Side-chain swaps in a minibinder designed against RaiA

The target is the ribosome-associated translation inhibitor RaiA from the Bacteroidota/Chlorobiota group.

Target sequence: MRGINHNLIYHAMSTQFTARHFQPSDHLKQFSLDAVDKLHTFHTDISSIEIVLEPSQEADRPEKADIRVKIPGDFLTATVEEESYEKAVLEAVDLMTRQLRKFKTKHATH

Starting binder sequence: MSEIERLAEEISKSVTKAVINAYLTIALVGEELAEAAGGEGGEEIRRRTRRILDALLEALAEWEASQQ

Predicted complex (target, then binder):
């Protein structure tokens, strides 16, 4: 049963984690999933979340996180390059949270 | 799995989740305060917020290393 009840969407079913060009540790994967889980706590009906981690070409910030969120009528992305994937993920979640707050305000006004 | 090992695993997961939640809350509140202050005051708040967030991640890394 894909989780359609009102508890948090069973995160493994609605969230996809991808690491490109490197092998992520189990810790990094679980950290990333735990971080994006907070998006459900703060915001609107999210139908899917995708996390993509990959090396960056930036020497000073070589680790990139891209978080993609699908909501009714829109598709939002946040991309951050940082010194570590954990930091990149948290900053990308923060940016996504700000986008979701903006969407909620716009949607309620419309 | 012994009860001690299960408890340690539960505590470790709880600490990680608490740190994530604290990080995201502080980032959000810090930006709201910086926006309200504006100008140089707002930028100082952003700098202080960044230092707190960096320290929080460093503390988490130390905690996780101690769990080995």

All structures and effects on binding described here are computed predictions, not measurements.

1. The starting binder is the first reference, the best design so far. The first candidate makes two swaps in its first helix: A to G at position 27 and E to N at position 32. Binder A27 grazes target D94 and R98, and binder E32 grazes target R101. Predicted binding is weaker, so neither swap is kept. The same marginal contacts persist and do not explain the loss. Glycine and asparagine both favor helices less than the residues they replace, which may be the cause.

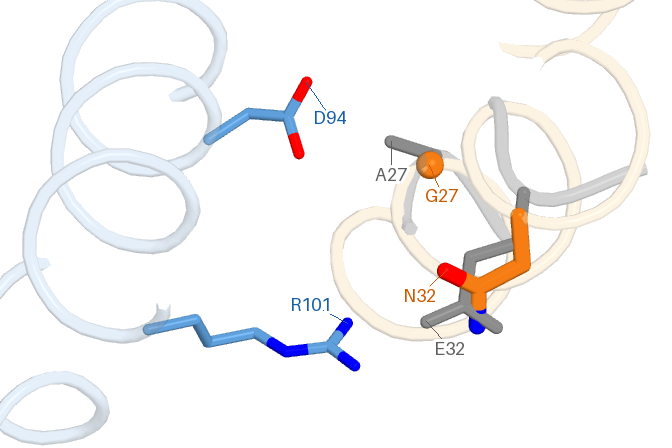
Binder swaps A to G at position 27 and E to N at position 32, with old side chains in gray, new ones in orange, and target D94 and R101 in blue. Each close-up shows one of several predicted models, with close polar atoms joined by dashes; only those that persist from model to model count as bonds in the text.

2. The next swap is L to K at position 24, in the first helix, where the leucine rests against target K38, V93 and D94. Predicted binding is greatly reduced, and the reference stands. No reliable placement of the binder emerges, so new contacts cannot be assigned. Lysine would probably bring a positive charge into a partly nonpolar site, close to the like charge of target K38.

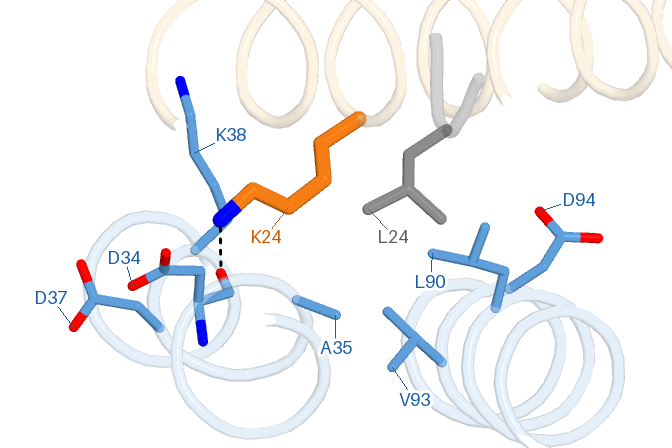
The L to K swap at binder position 24, among target residues including K38, L90, V93 and D94.

3. The same leucine, with its contacts to target K38, V93 and D94, is now swapped from L to G at position 24. This is predicted to be severely damaging, and the leucine stays. The modelled complex is too uncertain to inspect. Glycine has no side chain to fill the space and makes a helix more flexible, and either effect could contribute.

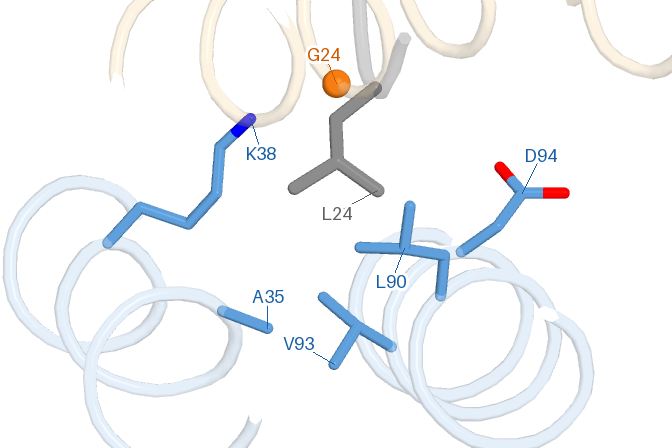
The L to G swap at binder position 24, with target A35, K38, L90, V93 and D94.

4. Swapping L to F at position 24 puts an aromatic ring where leucine meets target K38, V93 and D94. Predicted binding is reduced, and the candidate is set aside. Binder F24 keeps those neighbors and also reaches target L90. Touching more of the target need not mean fitting it better: the site probably suits the size and branched shape of leucine more than a broad, flat ring.

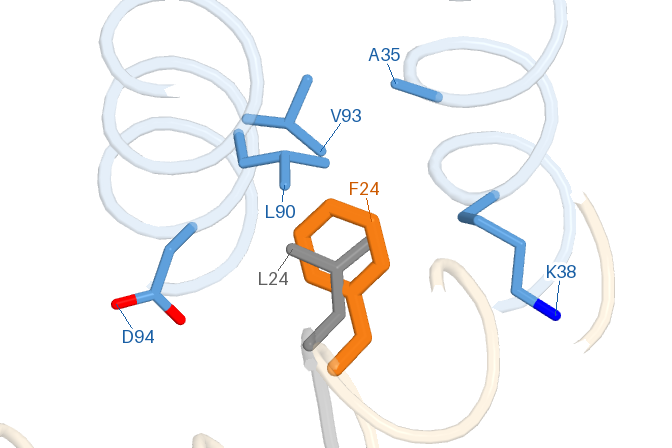
The L to F swap at binder position 24, with target A35, K38, L90, V93 and D94.

5. In the second helix, the swap L to Y at position 60 replaces a leucine that lies against target F31. Predicted binding is much stronger, and this candidate becomes the reference. Binder Y60 still meets F31, and it also presses against target H27 and forms a hydrogen bond with it. A ring tipped with a hydroxyl seems well matched to this aromatic, partly polar patch. Elsewhere, binder R50 no longer sits near the like charge of target K87.

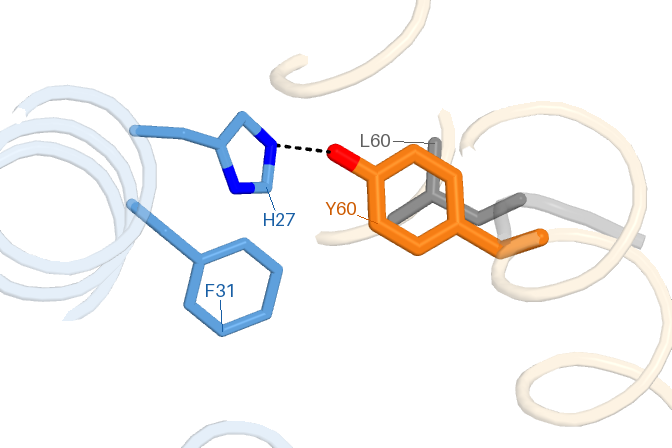
The L to Y swap at binder position 60, beside target H27 and F31.

6. This candidate combines A to I at position 27 with L to G at position 57. Binder A27 only brushes target D94 and R98, whereas binder L57, in the second helix, sits against target K87 and L90. Predicted binding is far weaker, so both swaps are dropped. No dependable bound structure is obtained. Glycine may leave a gap over L90, or isoleucine may crowd the interface, but the effects cannot be separated.

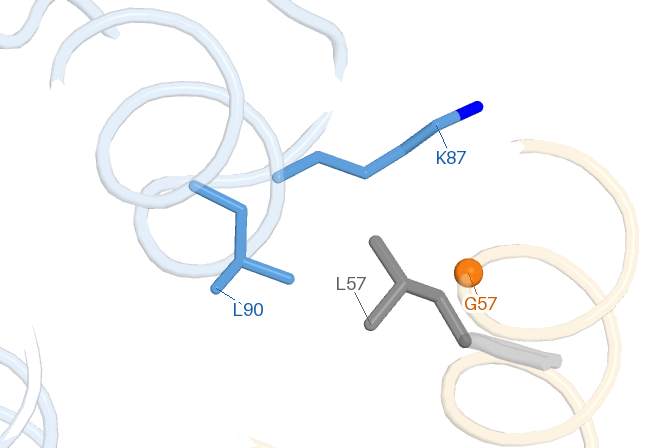
The L to G swap at binder position 57, with target K87 and L90.

7. The swap N to Y at position 21 replaces a first-helix asparagine that, in the current reference, forms a hydrogen bond with target K38. The change is predicted to be damaging and is not carried forward. Binder Y21 makes only glancing contact with K38. The short amide probably places its oxygen where the lysine can reach it, a geometry the longer tyrosine does not reproduce.

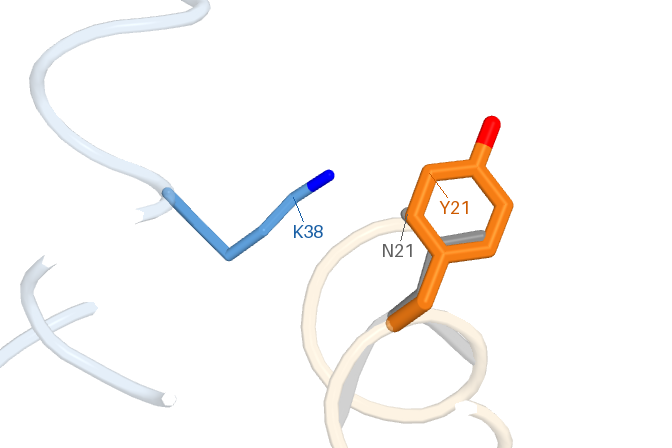
The N to Y swap at binder position 21, next to target K38.

8. Each helix receives a methionine: Y to M at position 23 and R to M at position 50. Binder Y23 leans on target L90, and binder R50 forms a salt bridge with target E91. Predicted binding is sharply reduced, leaving the reference in place. The binder's position on the target is unresolved. Methionine offers neither a ring nor a charge and is poor at hydrogen bonding, so the pair may loosen the hold around L90 and E91, though neither swap can be blamed alone.

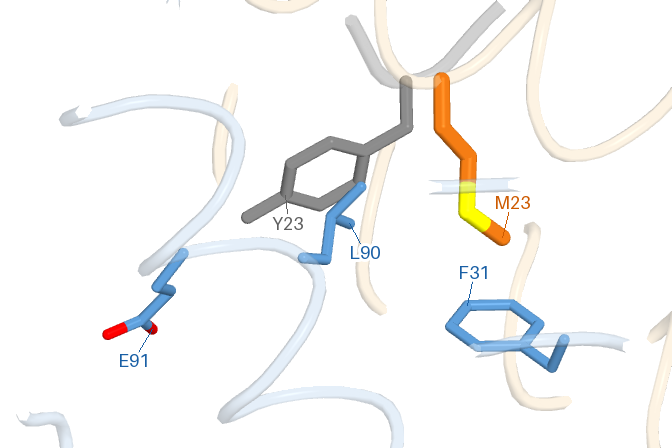
The Y to M swap at binder position 23, with target F31, L90 and E91.

9. Three swaps come together: N to F at position 21, E to S at position 32 and E to L at position 64. In the reference, binder N21 hydrogen-bonds to target K38, binder E32 forms a salt bridge with target R101, and binder E64 touches and hydrogen-bonds to target H27. Predicted binding is weaker, and none is retained. The new F21 and S32 scarcely reach their partners, while L64 touches H27 without the hydrogen bond. The lost polar interactions plausibly account for the result, in unknown shares.

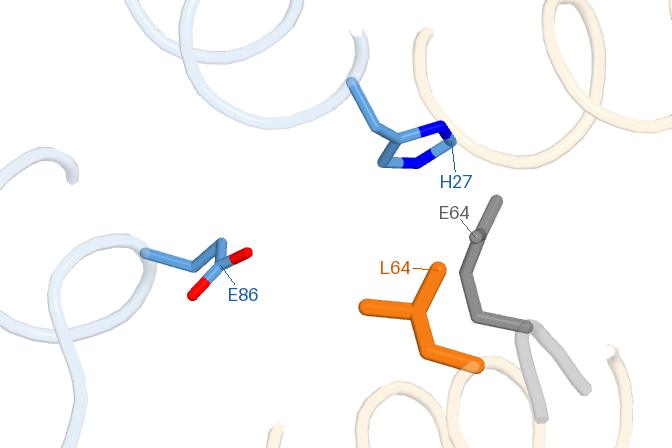
The E to L swap at binder position 64, with target H27 and E86.

10. This candidate carries Y to R at position 23 and E to R at position 64. The tyrosine lies against target L90, and the glutamate, late in the second helix, hydrogen-bonds to target H27. Predicted binding is improved, making this the new reference. Binder R23 keeps the L90 contact and forms a salt bridge with target D94, while binder R64 rests on H27 without a hydrogen bond. Packing shifts elsewhere: binder L28 gains target F42, binder L24 trades target D94 for L90, and binder I20 and L57 lose target L90 and K87, respectively. The new charge pair may help, but either arginine could be responsible.

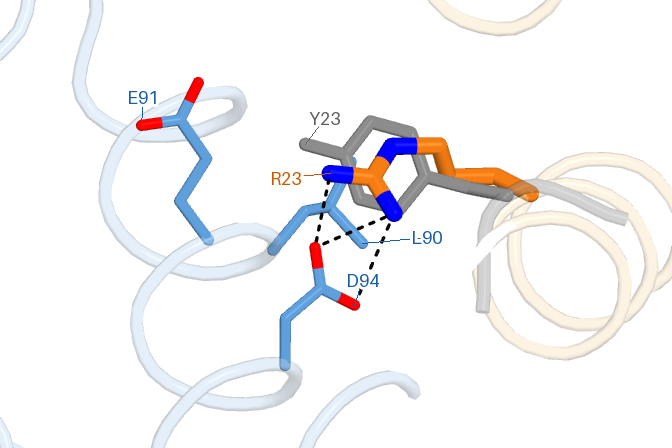
The Y to R swap at binder position 23, with target L90, E91 and D94.

11. The swaps here are R to Y at position 23, L to Y at position 57 and A to S at position 61. Binder R23 pairs with target D94 and, like binder L57, touches target L90; binder A61 has no consistent partner. Predicted binding is stronger, and all three swaps pass into the reference. The restored Y23 lies against target L90 and E91 and hydrogen-bonds to the latter. Binder Y57 spans target E86, K87 and L90 and hydrogen-bonds to target S84, while S61 still lacks a partner. Binder I20 also regains L90, and binder Y60 renews its hold on target H27 and F31. The wider reach of Y57 is a likely contributor, although it is not tested alone.

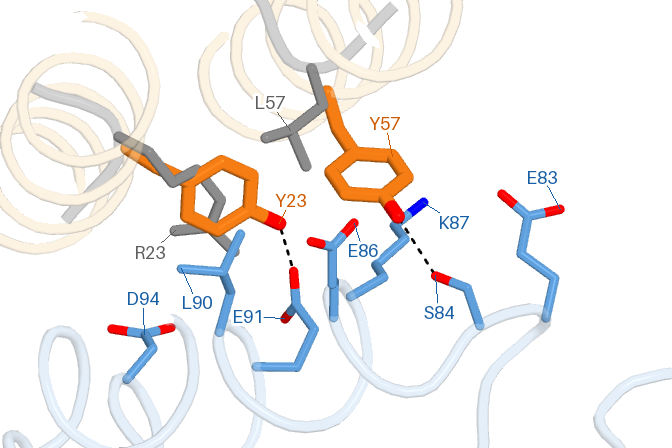
Binder swaps L to Y at position 57 and R to Y at position 23, with target residues including S84, E86, K87, L90 and E91.

12. The first helix receives I to L at position 20 and E to D at position 31. Binder I20 nestles among target F31, A35 and L90, and binder E31 forms a salt bridge with target R98. The pair is predicted to be damaging and is discarded. Binder L20 exchanges L90 for target D34. The shorter D31 still touches R98 but pairs with target R101 instead, and binder R46 now sits near the like charge of R98. Shape and reach may therefore matter even when chemical class is preserved.

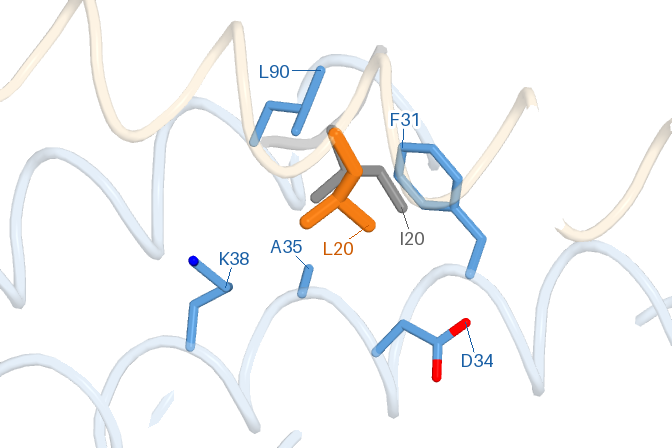
The I to L swap at binder position 20, with target F31, D34, A35, K38 and L90.

13. The swap R to K at position 50 alters the second-helix residue that forms a salt bridge with target E91. Predicted binding is essentially unchanged, and the reference keeps its arginine. Binder K50 lacks the bridge and lies near the positive target K87. Among other shifts, binder Y23 loses its hydrogen bond to E91, and binder A27 settles against target D94. The contacts do not readily explain the tolerance, but the bridge appears dispensable here.

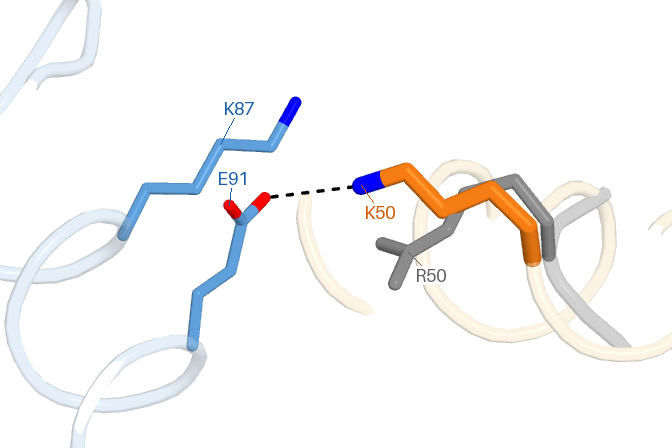
The R to K swap at binder position 50, with target K87 and E91.

14. Next comes Y to T at position 60. In the reference, this tyrosine hydrogen-bonds to target H27 and E86 and lies against target F31 and E86. Predicted binding is much weaker, so the tyrosine remains. Binder T60 has no persistent contact with the target, and binder R64 leaves H27 to pair with E86. Threonine also carries a hydroxyl, but it is apparently too short to span the gap that the ring fills.

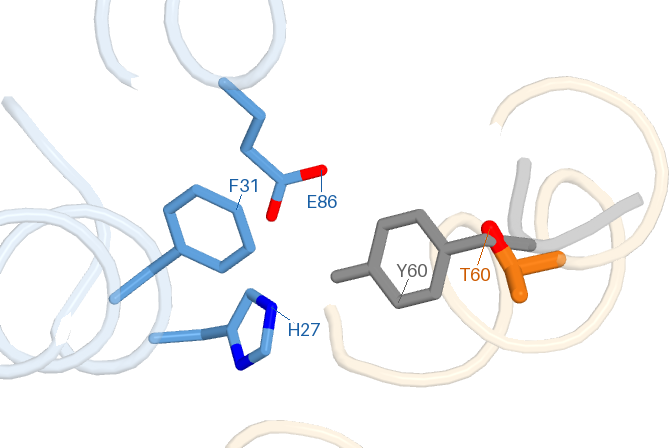
The Y to T swap at binder position 60, with target H27, F31 and E86.

15. This candidate joins I to V at position 20 with L to M at position 24. The isoleucine contacts target F31, A35 and L90, and the leucine, one helical turn away, contacts target K38, L90, V93 and D94. Together the swaps are predicted to be highly damaging, and neither is adopted. Binder V20 no longer reaches L90, M24 loses D94, and binder Y23 loses its hydrogen bond to target E91. Both new residues are nonpolar, which suggests that this region needs a close fit as well as hydrophobicity.

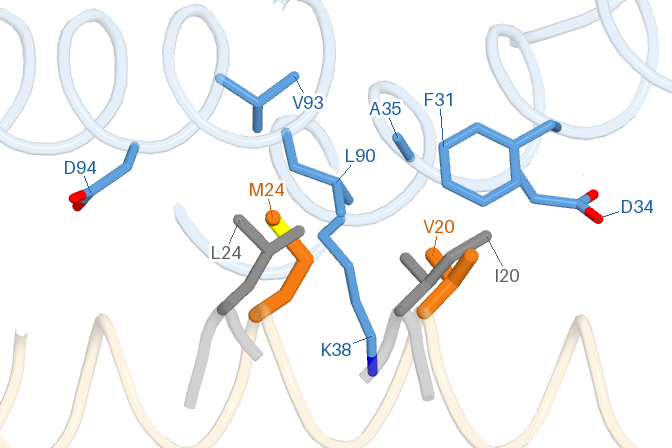
Binder swaps L to M at position 24 and I to V at position 20, with target residues including F31, A35, K38, L90, V93 and D94.

16. The swaps L to P at position 24 and E to R at position 35 both fall in the first helix. Binder L24 sits among target K38, L90, V93 and D94, while binder E35 forms a salt bridge with target R101. Predicted binding is greatly reduced, and the reference holds. Neither new residue stays in contact with the target, although binder E32 takes over the pairing with R101. Proline probably distorts the helix as well as removing the leucine's packing, and the arginine may be repelled by R101.

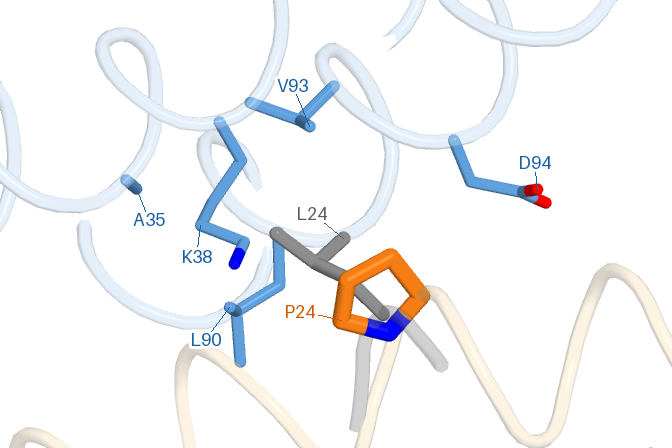
The L to P swap at binder position 24, with target A35, K38, L90, V93 and D94.

17. The swaps E to I at position 31 and E to T at position 35 replace glutamates that form salt bridges with target R98 and R101, respectively. Predicted binding is weaker, and both glutamates are kept. Binder I31 still touches R98, but T35 has no lasting contact and both bridges are gone. Binder Y23 and Y60 also lose their hydrogen bonds to target E91 and E86. Negative charge facing the target's arginines seems useful, though the share of each position is unknown.

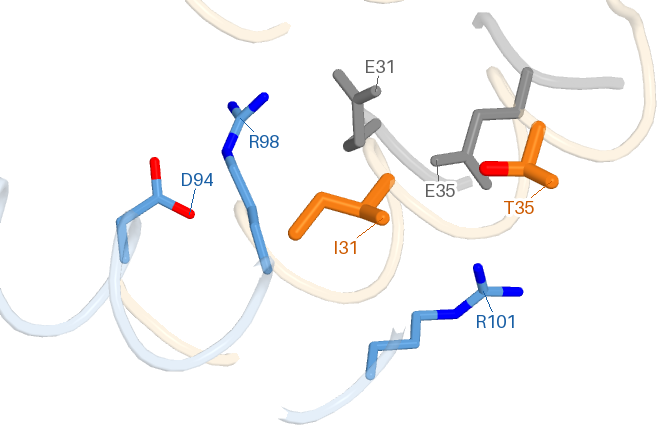
Binder swaps E to I at position 31 and E to T at position 35, with target D94, R98 and R101.

The best design overall is candidate 11, whose predicted binding is much stronger than that of the starting binder and whose interface is modelled with confidence. It differs from the start by L to Y at positions 57 and 60, A to S at position 61 and E to R at position 64.

Final binder sequence: MSEIERLAEEISKSVTKAVINAYLTIALVGEELAEAAGGEGGEEIRRRTRRILDALYEAYSEWRASQQ

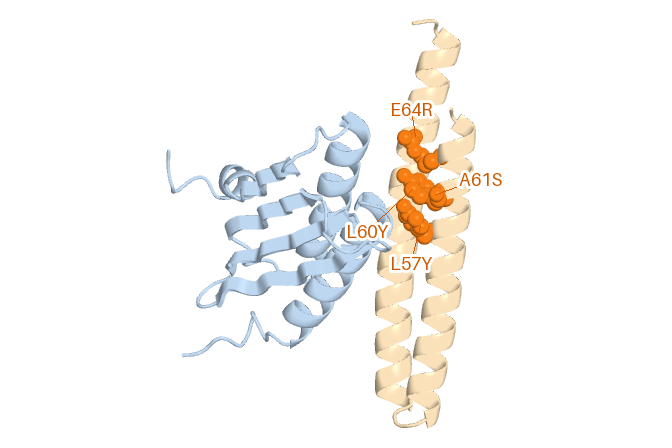
The whole final complex, with the target in pale blue, the binder in pale orange and the side chains that differ from the start as orange spheres.

Against RaiA, the predictions favor a closely fitted nonpolar center, with binder I20 and L24 covering target F31, A35, K38, L90 and V93. Leucine is preferred at position 24 over lysine, glycine and phenylalanine, while the evidence for isoleucine at position 20 comes from paired swaps. On the second helix they favor tyrosine at position 60, the clearest single gain, facing target H27, F31 and E86. Tyrosine at position 57, reaching target S84, and arginine at position 64 are supported only in combination with other swaps.

Around this center, the predictions favor matched polar partners: binder N21 for target K38, and binder E31 and E35 for target R98 and R101. Both tyrosine and arginine appear at binder position 23 in improved candidates, and position 50 accepts arginine or lysine. The changes to avoid are a charge or a gap at position 24, a short side chain at position 60 and an aromatic ring at position 21. Glycine or proline in the contacting helices, and removal of the acidic residues facing the target's arginines, are also likely to weaken predicted binding.